# Tuning a minibinder against a plant methyltransferase

The target is a flowering-plant [phosphatase 2A protein]-leucine-carboxy methyltransferase, possibly just one domain of it. Its site combines largely hydrophobic helix and strand surfaces with loops and a few charged residues.

Target sequence: MAKPVSDSHSNREAVQATNDDASASKLSCVKKGYMKDDYVHLFVRRPVRRSPIINRGYFARWAALRKLLNQFLDTEKNGGEKGNLKKQVLSLGAGFDTTYFQLQDEGRAPHLYVELDFKEVTSKKTTLIETCNHLRDKIGATASISQEKGEVLSDHYKLLPIDLRNIQQLDDVIALAGMDRRYVLTVNFLPLLFI

Starting minibinder, 82 residues: GYPVLIPQHMMENEEALEKSLKMIKEFKKAFGIYDKKLFKKAVKKIKKEYKKFKKGKITDTELIVAVIRIQEKNVKDVLKLQ

Backbone model:
């Protein structure tokens, strides 16, 4: 009754290939001067060159996302929250996205930034974070890092595995991360089991 | 794929819902995936799911997943027009 392992394996490899392609496109934009990202090169295994039209299209998408993210975060700067309830970001299926580390450099990181992805992705990202001092330093000395679990747990950044096809698992992970939904902006990069 | 934006504060009240839908619209315009007619259809479905949530018929997580699925369908439909 079980499906062949190759079907499940092929879907996971397709997700990984999409993540690699996104990182390579961002690195191309950075190398051509369209955008600044000091971290994306740590996640690209084989750089590729993209055409100017592709680079400009990719830049426009990331600029739009960053503009809206900044608008969301800047509302928090109004001080109306008095420090108890702060803006939070939930990023679903962003793969090797480096946005948290960029926000840290800019002094704009939200109180809590949570990344959820399939375990295959989070395990690889966890390993890179643990082994690259530039990344490791940004999550703090007290962070709990487990490559086996594919987890990074720190005061302000959390990377957790999830199978986004399982709605109950999302509830558990949001609770585990300690998120307050009233102040969460969610960005979903993965198609969730859509037909 | 195109990302979708889910401002979860939409759960607080109808005013927060309207502000969240405006944010989603502006995001889709900026990403080049906005169609007025198809977005109105997506909003209608989102508001239906929001009412189920307010009545306690679905959980907050079920609402989030429903909003994601509605938006993913919307993106697919918009891309078919292009």
């Amino acid at each position: 009754m079980a499906k062949p392992v190759s079907d499940s394996h092929s879907n996971r490899e397709a997700v990984q290939a999409t993540n690699d392609d996104a990182s390579a496109s961002k690195l191309s934009c950075v190398k051509k001067g369209y955008m600044k990202d000091d971290y994306v090169h740590l996640f690209v295994r084989r750089p590729v060159r993209r055409s100017p039209i592709i680079n400009r299209g990719y830049f426009a998408r990331w600029a739009a996302l960053r503009k809206l993210l900044n608008q969301f975060l800047d509302t928090e700067k109004n001080g109306g929250e008095k420090g108890n309830l702060k803006k939070q970001v939930l990023s679903l299926g962003a793969g090797f996205d480096t946005t948290y580390f960029q926000l840290q450099d800019e002094g704009r990181a939200p109180h809590l930034y949570v990344e959820l992805d399939f375990k295959e992705v989070t395990s690889k990202k966890t390993t890179l974070i643990e082994t690259c001092n530039h990344l490791r330093d940004k999550i703090g000395a007290t962070a709990s890092i487990s490559q086996e679990k594919g987890e990074v747990l720190s005061d302000h950044y959390k990377l957790l595995p999830i199978d986004l096809r399982n709605i109950q698992q999302l509830d558990d992970v949001i609770a585990l991360a300690g998120m307050d939904r009233r102040y969460v902006l969610t960005v979903n990069f993965l198609p969730l089991l859509f037909i | 794929g195109y990302p979708v934006l889910i401002p979860q504060h939409m759960m607080e009240n109808e005013e927060a819902l309207e502000k969240s839908l405006k944010m989603i619209k502006e995001f889709k315009k900026a990403f080049g995936i906005y169609d007025k007619k198809l977005f109105k259809k997506a909003v209608k479905k989102i508001k239906k799911e929001y009412k189920k949530f307010k009545k306690g018929k679905i959980t907050d997580t079920e609402l989030i997943v429903a909003v994601i699925r509605i938006q993913e369908k919307n993106v697919k439909d918009v891309l078919k027009l292009q």

Every structure and every effect on binding here comes from computation, not measurement. Each round tests a binder mutation against the running best, initially the starting design.

## The polar patch around target R181

Binder T61 rests against target I167 and D171 and hydrogen-bonds to D171 and R181. Does T to Q at position 61 make the binder stickier?

No, it is predicted to be less sticky, so threonine stays. The variant cannot be placed reliably, but glutamine may be too long to make the same bonds.

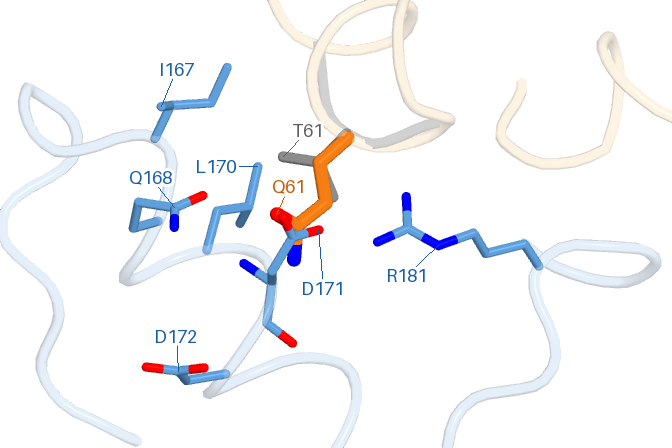
T to Q at position 61, overlaid on the earlier pose, with the old side chain gray, the new one orange and target residues, including I167, D171 and R181, blue. Each close-up shows one of several predicted models, with close polar atoms joined by dashes; only those that persist from model to model count as bonds in the text.

Binder Q8 lies against target V184, pairs with its backbone and hydrogen-bonds to T186. Does Q to R at position 8 gain or lose affinity?

It loses predicted affinity and is dropped. No dependable pose emerges; arginine's charge may sit poorly near target R181.

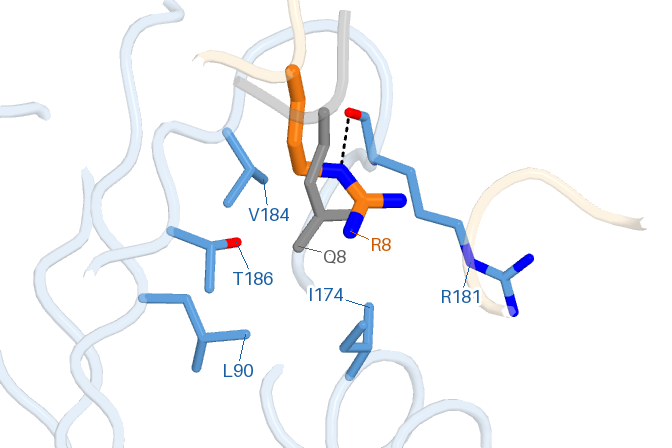
Q to R at position 8, with target R181, V184 and T186.

## The paired strand and its leading loop

Binder L5, in the strand that pairs with the target, touches target L185. Should L to I at position 5 go into affinity maturation?

Yes, it is predicted to boost binding, and it joins the running best. I5 contacts target L68 instead, as binder M23 now does, and Q8 gains a hydrogen bond to target R181. Isoleucine branches near the backbone, which may favor the strand's extended shape.

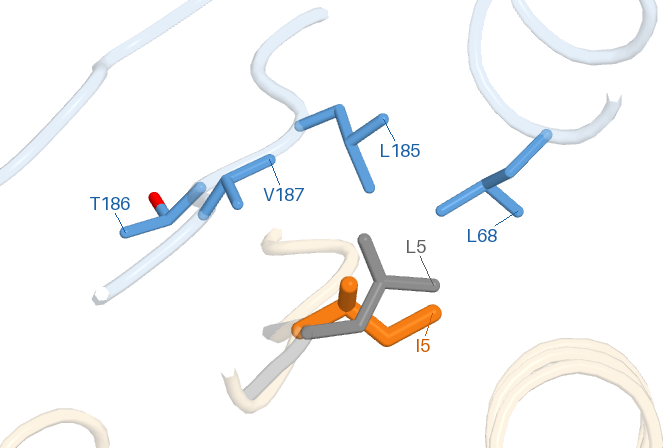
L to I at position 5, with target L68, L185 and V187.

In the preceding loop, binder P3 leans on target F189. Does P to G at position 3 make the binder stickier?

No, it is modelled as far less sticky and set aside. Its placement is uncertain, but glycine plausibly sacrifices both the ring's contact and its stiffness.

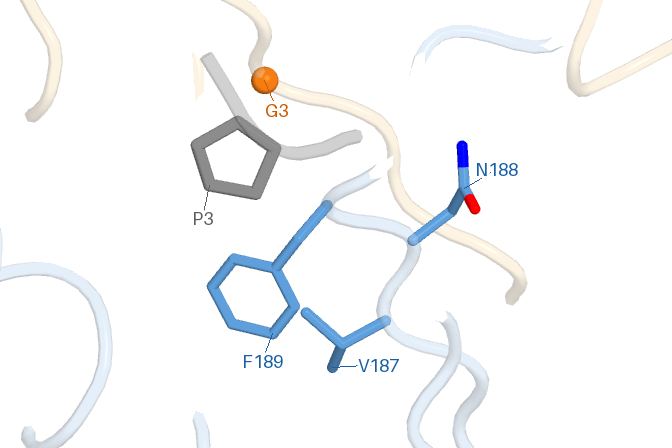
P to G at position 3, overlaid on the earlier pose, with target N188 and F189.

## Back at the polar patch

Binder D60 forms a salt bridge with target R181 but lies near the like-charged target D171. Does D to E at position 60 gain or lose affinity?

Neither: predicted affinity is about the same, and aspartate stays. E60 keeps the bridge, suggesting that either acid can serve.

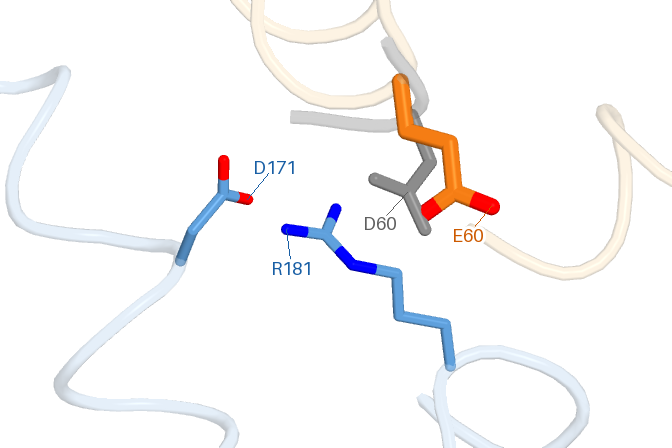
D to E at position 60, with target D171 and R181.

Binder T61 now touches target L170 and D171, still hydrogen-bonding to D171 and R181. Should T to R at position 61 be carried forward?

No, it is predicted to undermine binding. The arginine forms a salt bridge with target D171 and bonds to the Q168 backbone, but neither it nor binder Q8 hydrogen-bonds to target R181. As with glutamine, a longer side chain seems to fit less well.

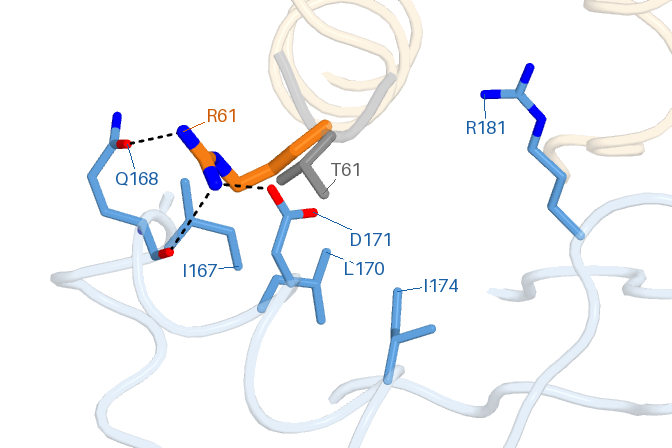
T to R at position 61, with target Q168, D171 and R181.

Binder Q8 now hydrogen-bonds to target R181, T186 and the V184 backbone. Does Q to F at position 8 make the binder stickier?

No, the prediction is far less sticky, so glutamine remains. There is no trustworthy pose, but both replacements suggest that this spot suits a neutral, polar side chain.

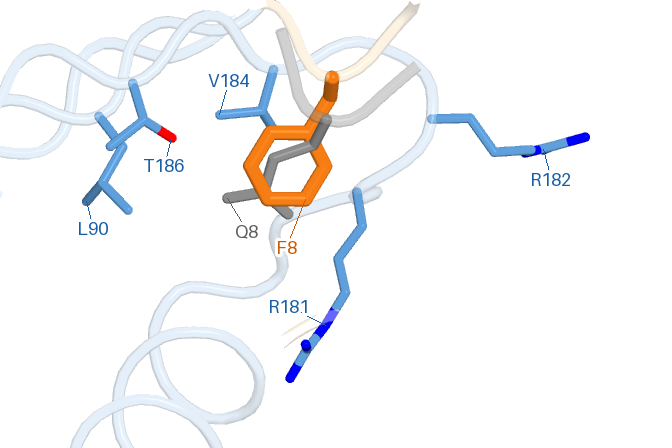
Q to F at position 8, with target R181, V184 and T186.

## Hydrophobic contacts of the helices and strand

Binder F27, in the second helix, sits against target L65 and L68. Does F to L at position 27 gain or lose affinity?

It loses a great deal of computed affinity and is discarded. L27 touches the same leucines, yet binder Q8 loses its hydrogen bond to target R181, while M11 and E12 lose contact with target R181 and R182, respectively. The larger ring may help set the binder's overall position.

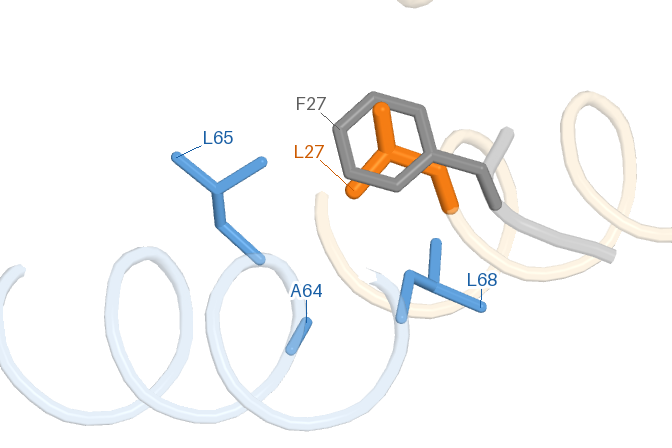
F to L at position 27, with target A64, L65 and L68.

Binder I68, in the fourth helix, contacts target N188 and L192. Should I to V at position 68 go into affinity maturation?

No, modelled binding is far weaker. The variant has no reliable pose, though the shorter valine might leave a gap.

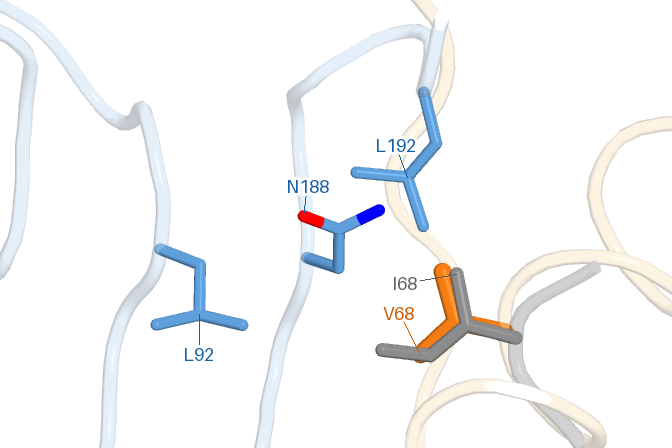
I to V at position 68, with target L92, N188 and L192.

Binder I6 touches target T186 and pairs with its backbone. Does I to V at position 6 make the binder stickier?

Yes, it is predicted to be far stickier and becomes the running best. V6 keeps the backbone pairing without the packing, and binder F31 regains a contact with target L65 that was lost when position 5 changed. Less bulk may let the strand settle, although the contacts hardly explain so large a gain.

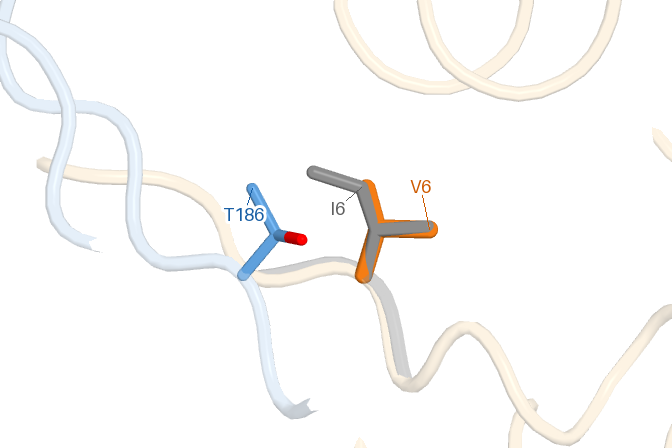
I to V at position 6, with target T186.

## Around the target's C-terminal stretch

Binder K76 only grazes target L193. Does K to W at position 76 gain or lose affinity?

Predicted affinity falls sharply, so lysine stays. W76 finds no lasting partner. Binder Q8, I68 and R69 gain contacts with the target's T186 backbone, I195 and L192, respectively, but Q8 and M11 let go of target R181. The bulky ring may shift the interface indirectly.

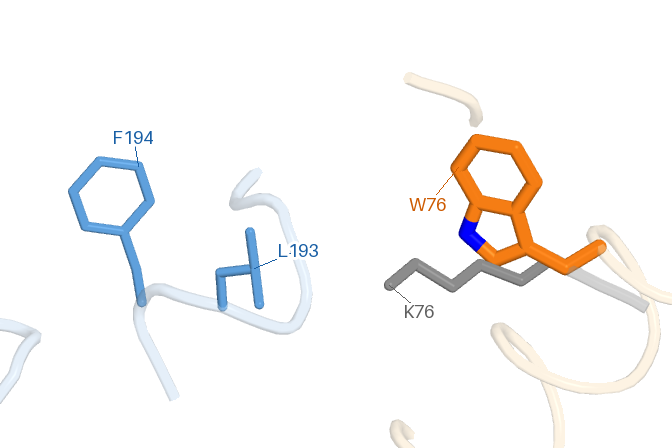
K to W at position 76, with target L193 and F194.

Binder P3 still rests on target F189. Should P to L at position 3 be carried forward?

No, it is expected to undermine binding severely. L3 still meets F189, but binder Y2 trades target R61 for P191, and binder I68 leaves target N188. Hydrophobic contact apparently cannot replace proline's backbone constraint.

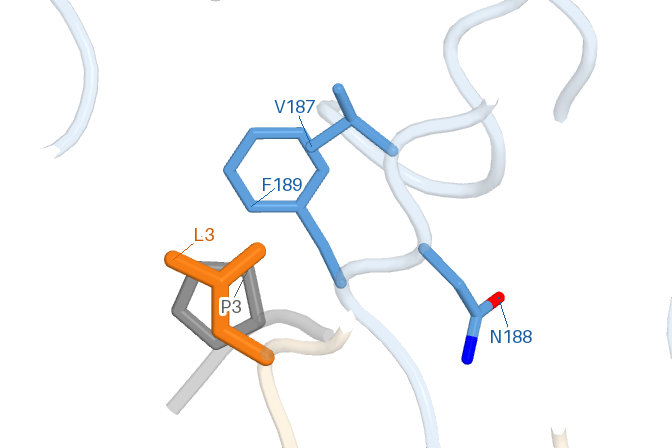
P to L at position 3, with target V187, N188 and F189.

## Where helices meet helices

Binder V65 touches target I167. Does V to W at position 65 make the binder stickier?

No, it is computed to be less sticky, and valine is kept. W65 reaches target L92, I167 and L170, and binder T61 also meets I167, but binder F31 loses target L65. Despite its extra contacts, the ring may wedge the surfaces apart.

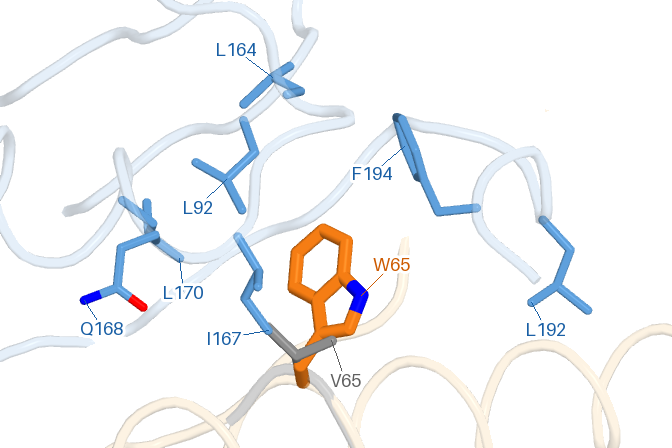
V to W at position 65, with target L92, I167 and L170.

Binder F31 lies against target R61, A64 and L65. Does F to M at position 31 gain or lose affinity?

It gains predicted affinity and becomes the running best. M31 merely brushes target A64, but binder F27 now reaches A64, the G1 backbone bonds to target R61, and binder R69 meets target L192. Flexible methionine may give other residues room to close in.

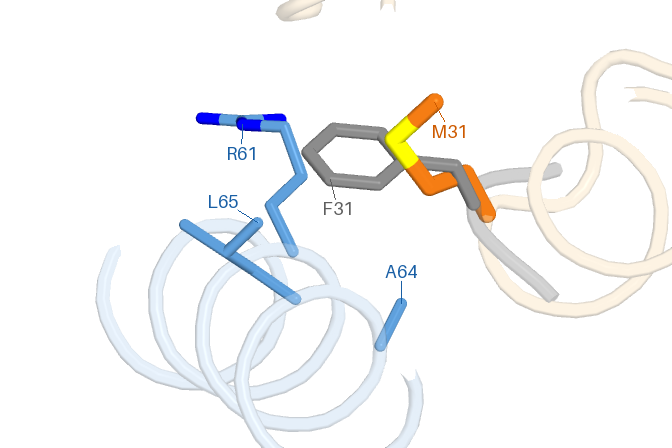
F to M at position 31, with target R61, A64 and L65.

## Beside target F189 and L192

With binder G1 now bonded to the target, P3 still contacts target F189. Should P to G at position 3 go into affinity maturation in this setting?

No, predicted binding is again far weaker. G3 only skims target N188 and F189, the G1 bond disappears, and binder E12 leaves target R182. A loosened loop is the likely cause.

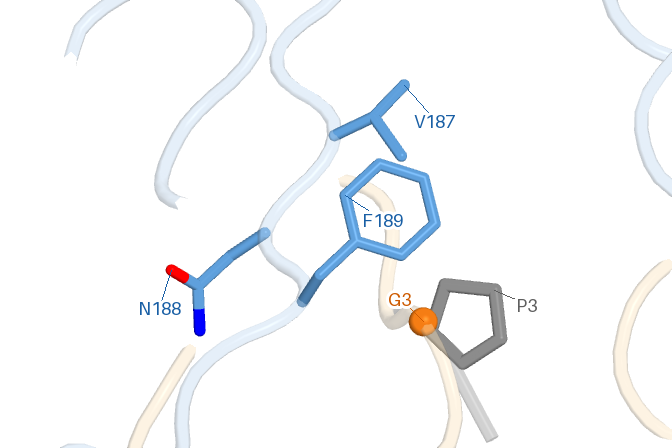
P to G at position 3, with target V187, N188 and F189.

Binder R69 rests on target L192. Does R to K at position 69 make the binder stickier?

No, it is predicted to be about equally sticky, so arginine stays. K69 keeps the contact, and binder E72 adds one with target L193. Either residue's hydrocarbon stem probably suffices.

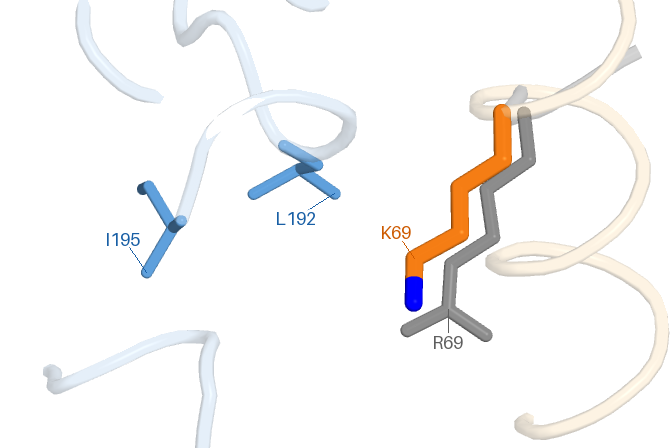
R to K at position 69, with target L192 and I195.

## The whole interface

The best design carries L to I at position 5, I to V at position 6 and F to M at position 31, and its predicted binding is far better than the start's.

Final sequence: GYPVIVPQHMMENEEALEKSLKMIKEFKKAMGIYDKKLFKKAVKKIKKEYKKFKKGKITDTELIVAVIRIQEKNVKDVLKLQ

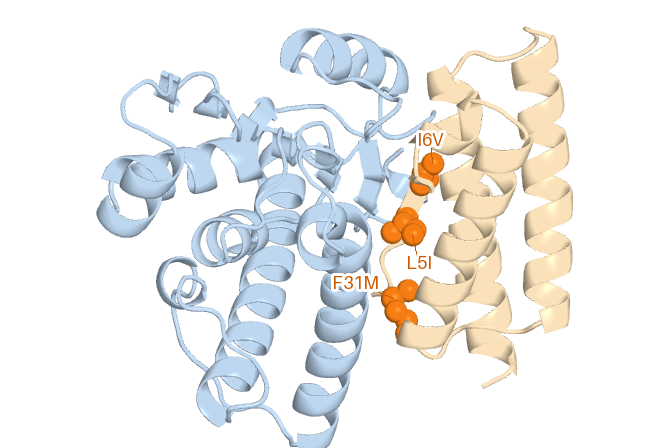
The final complex, with the target pale blue, the binder pale orange and side chains that differ from the start as orange spheres.

The predictions favor a binder whose positions 4, 6 and 8 pair with the backbone of target N188, T186 and V184, with rigid proline at 3, isoleucine at 5 and compact valine at 6. Around target R181, they favor neutral, polar glutamine at binder position 8, short threonine at 61 and either acid at 60.

On the binder's helices, they prefer aromatic phenylalanine at 27, flexible methionine at 31, small valine at 65 and isoleucine at 68, with arginine or lysine at 69. They argue against replacing the proline, enlarging positions 8 or 61, shrinking 27 or 68, and placing tryptophan at 65 or 76.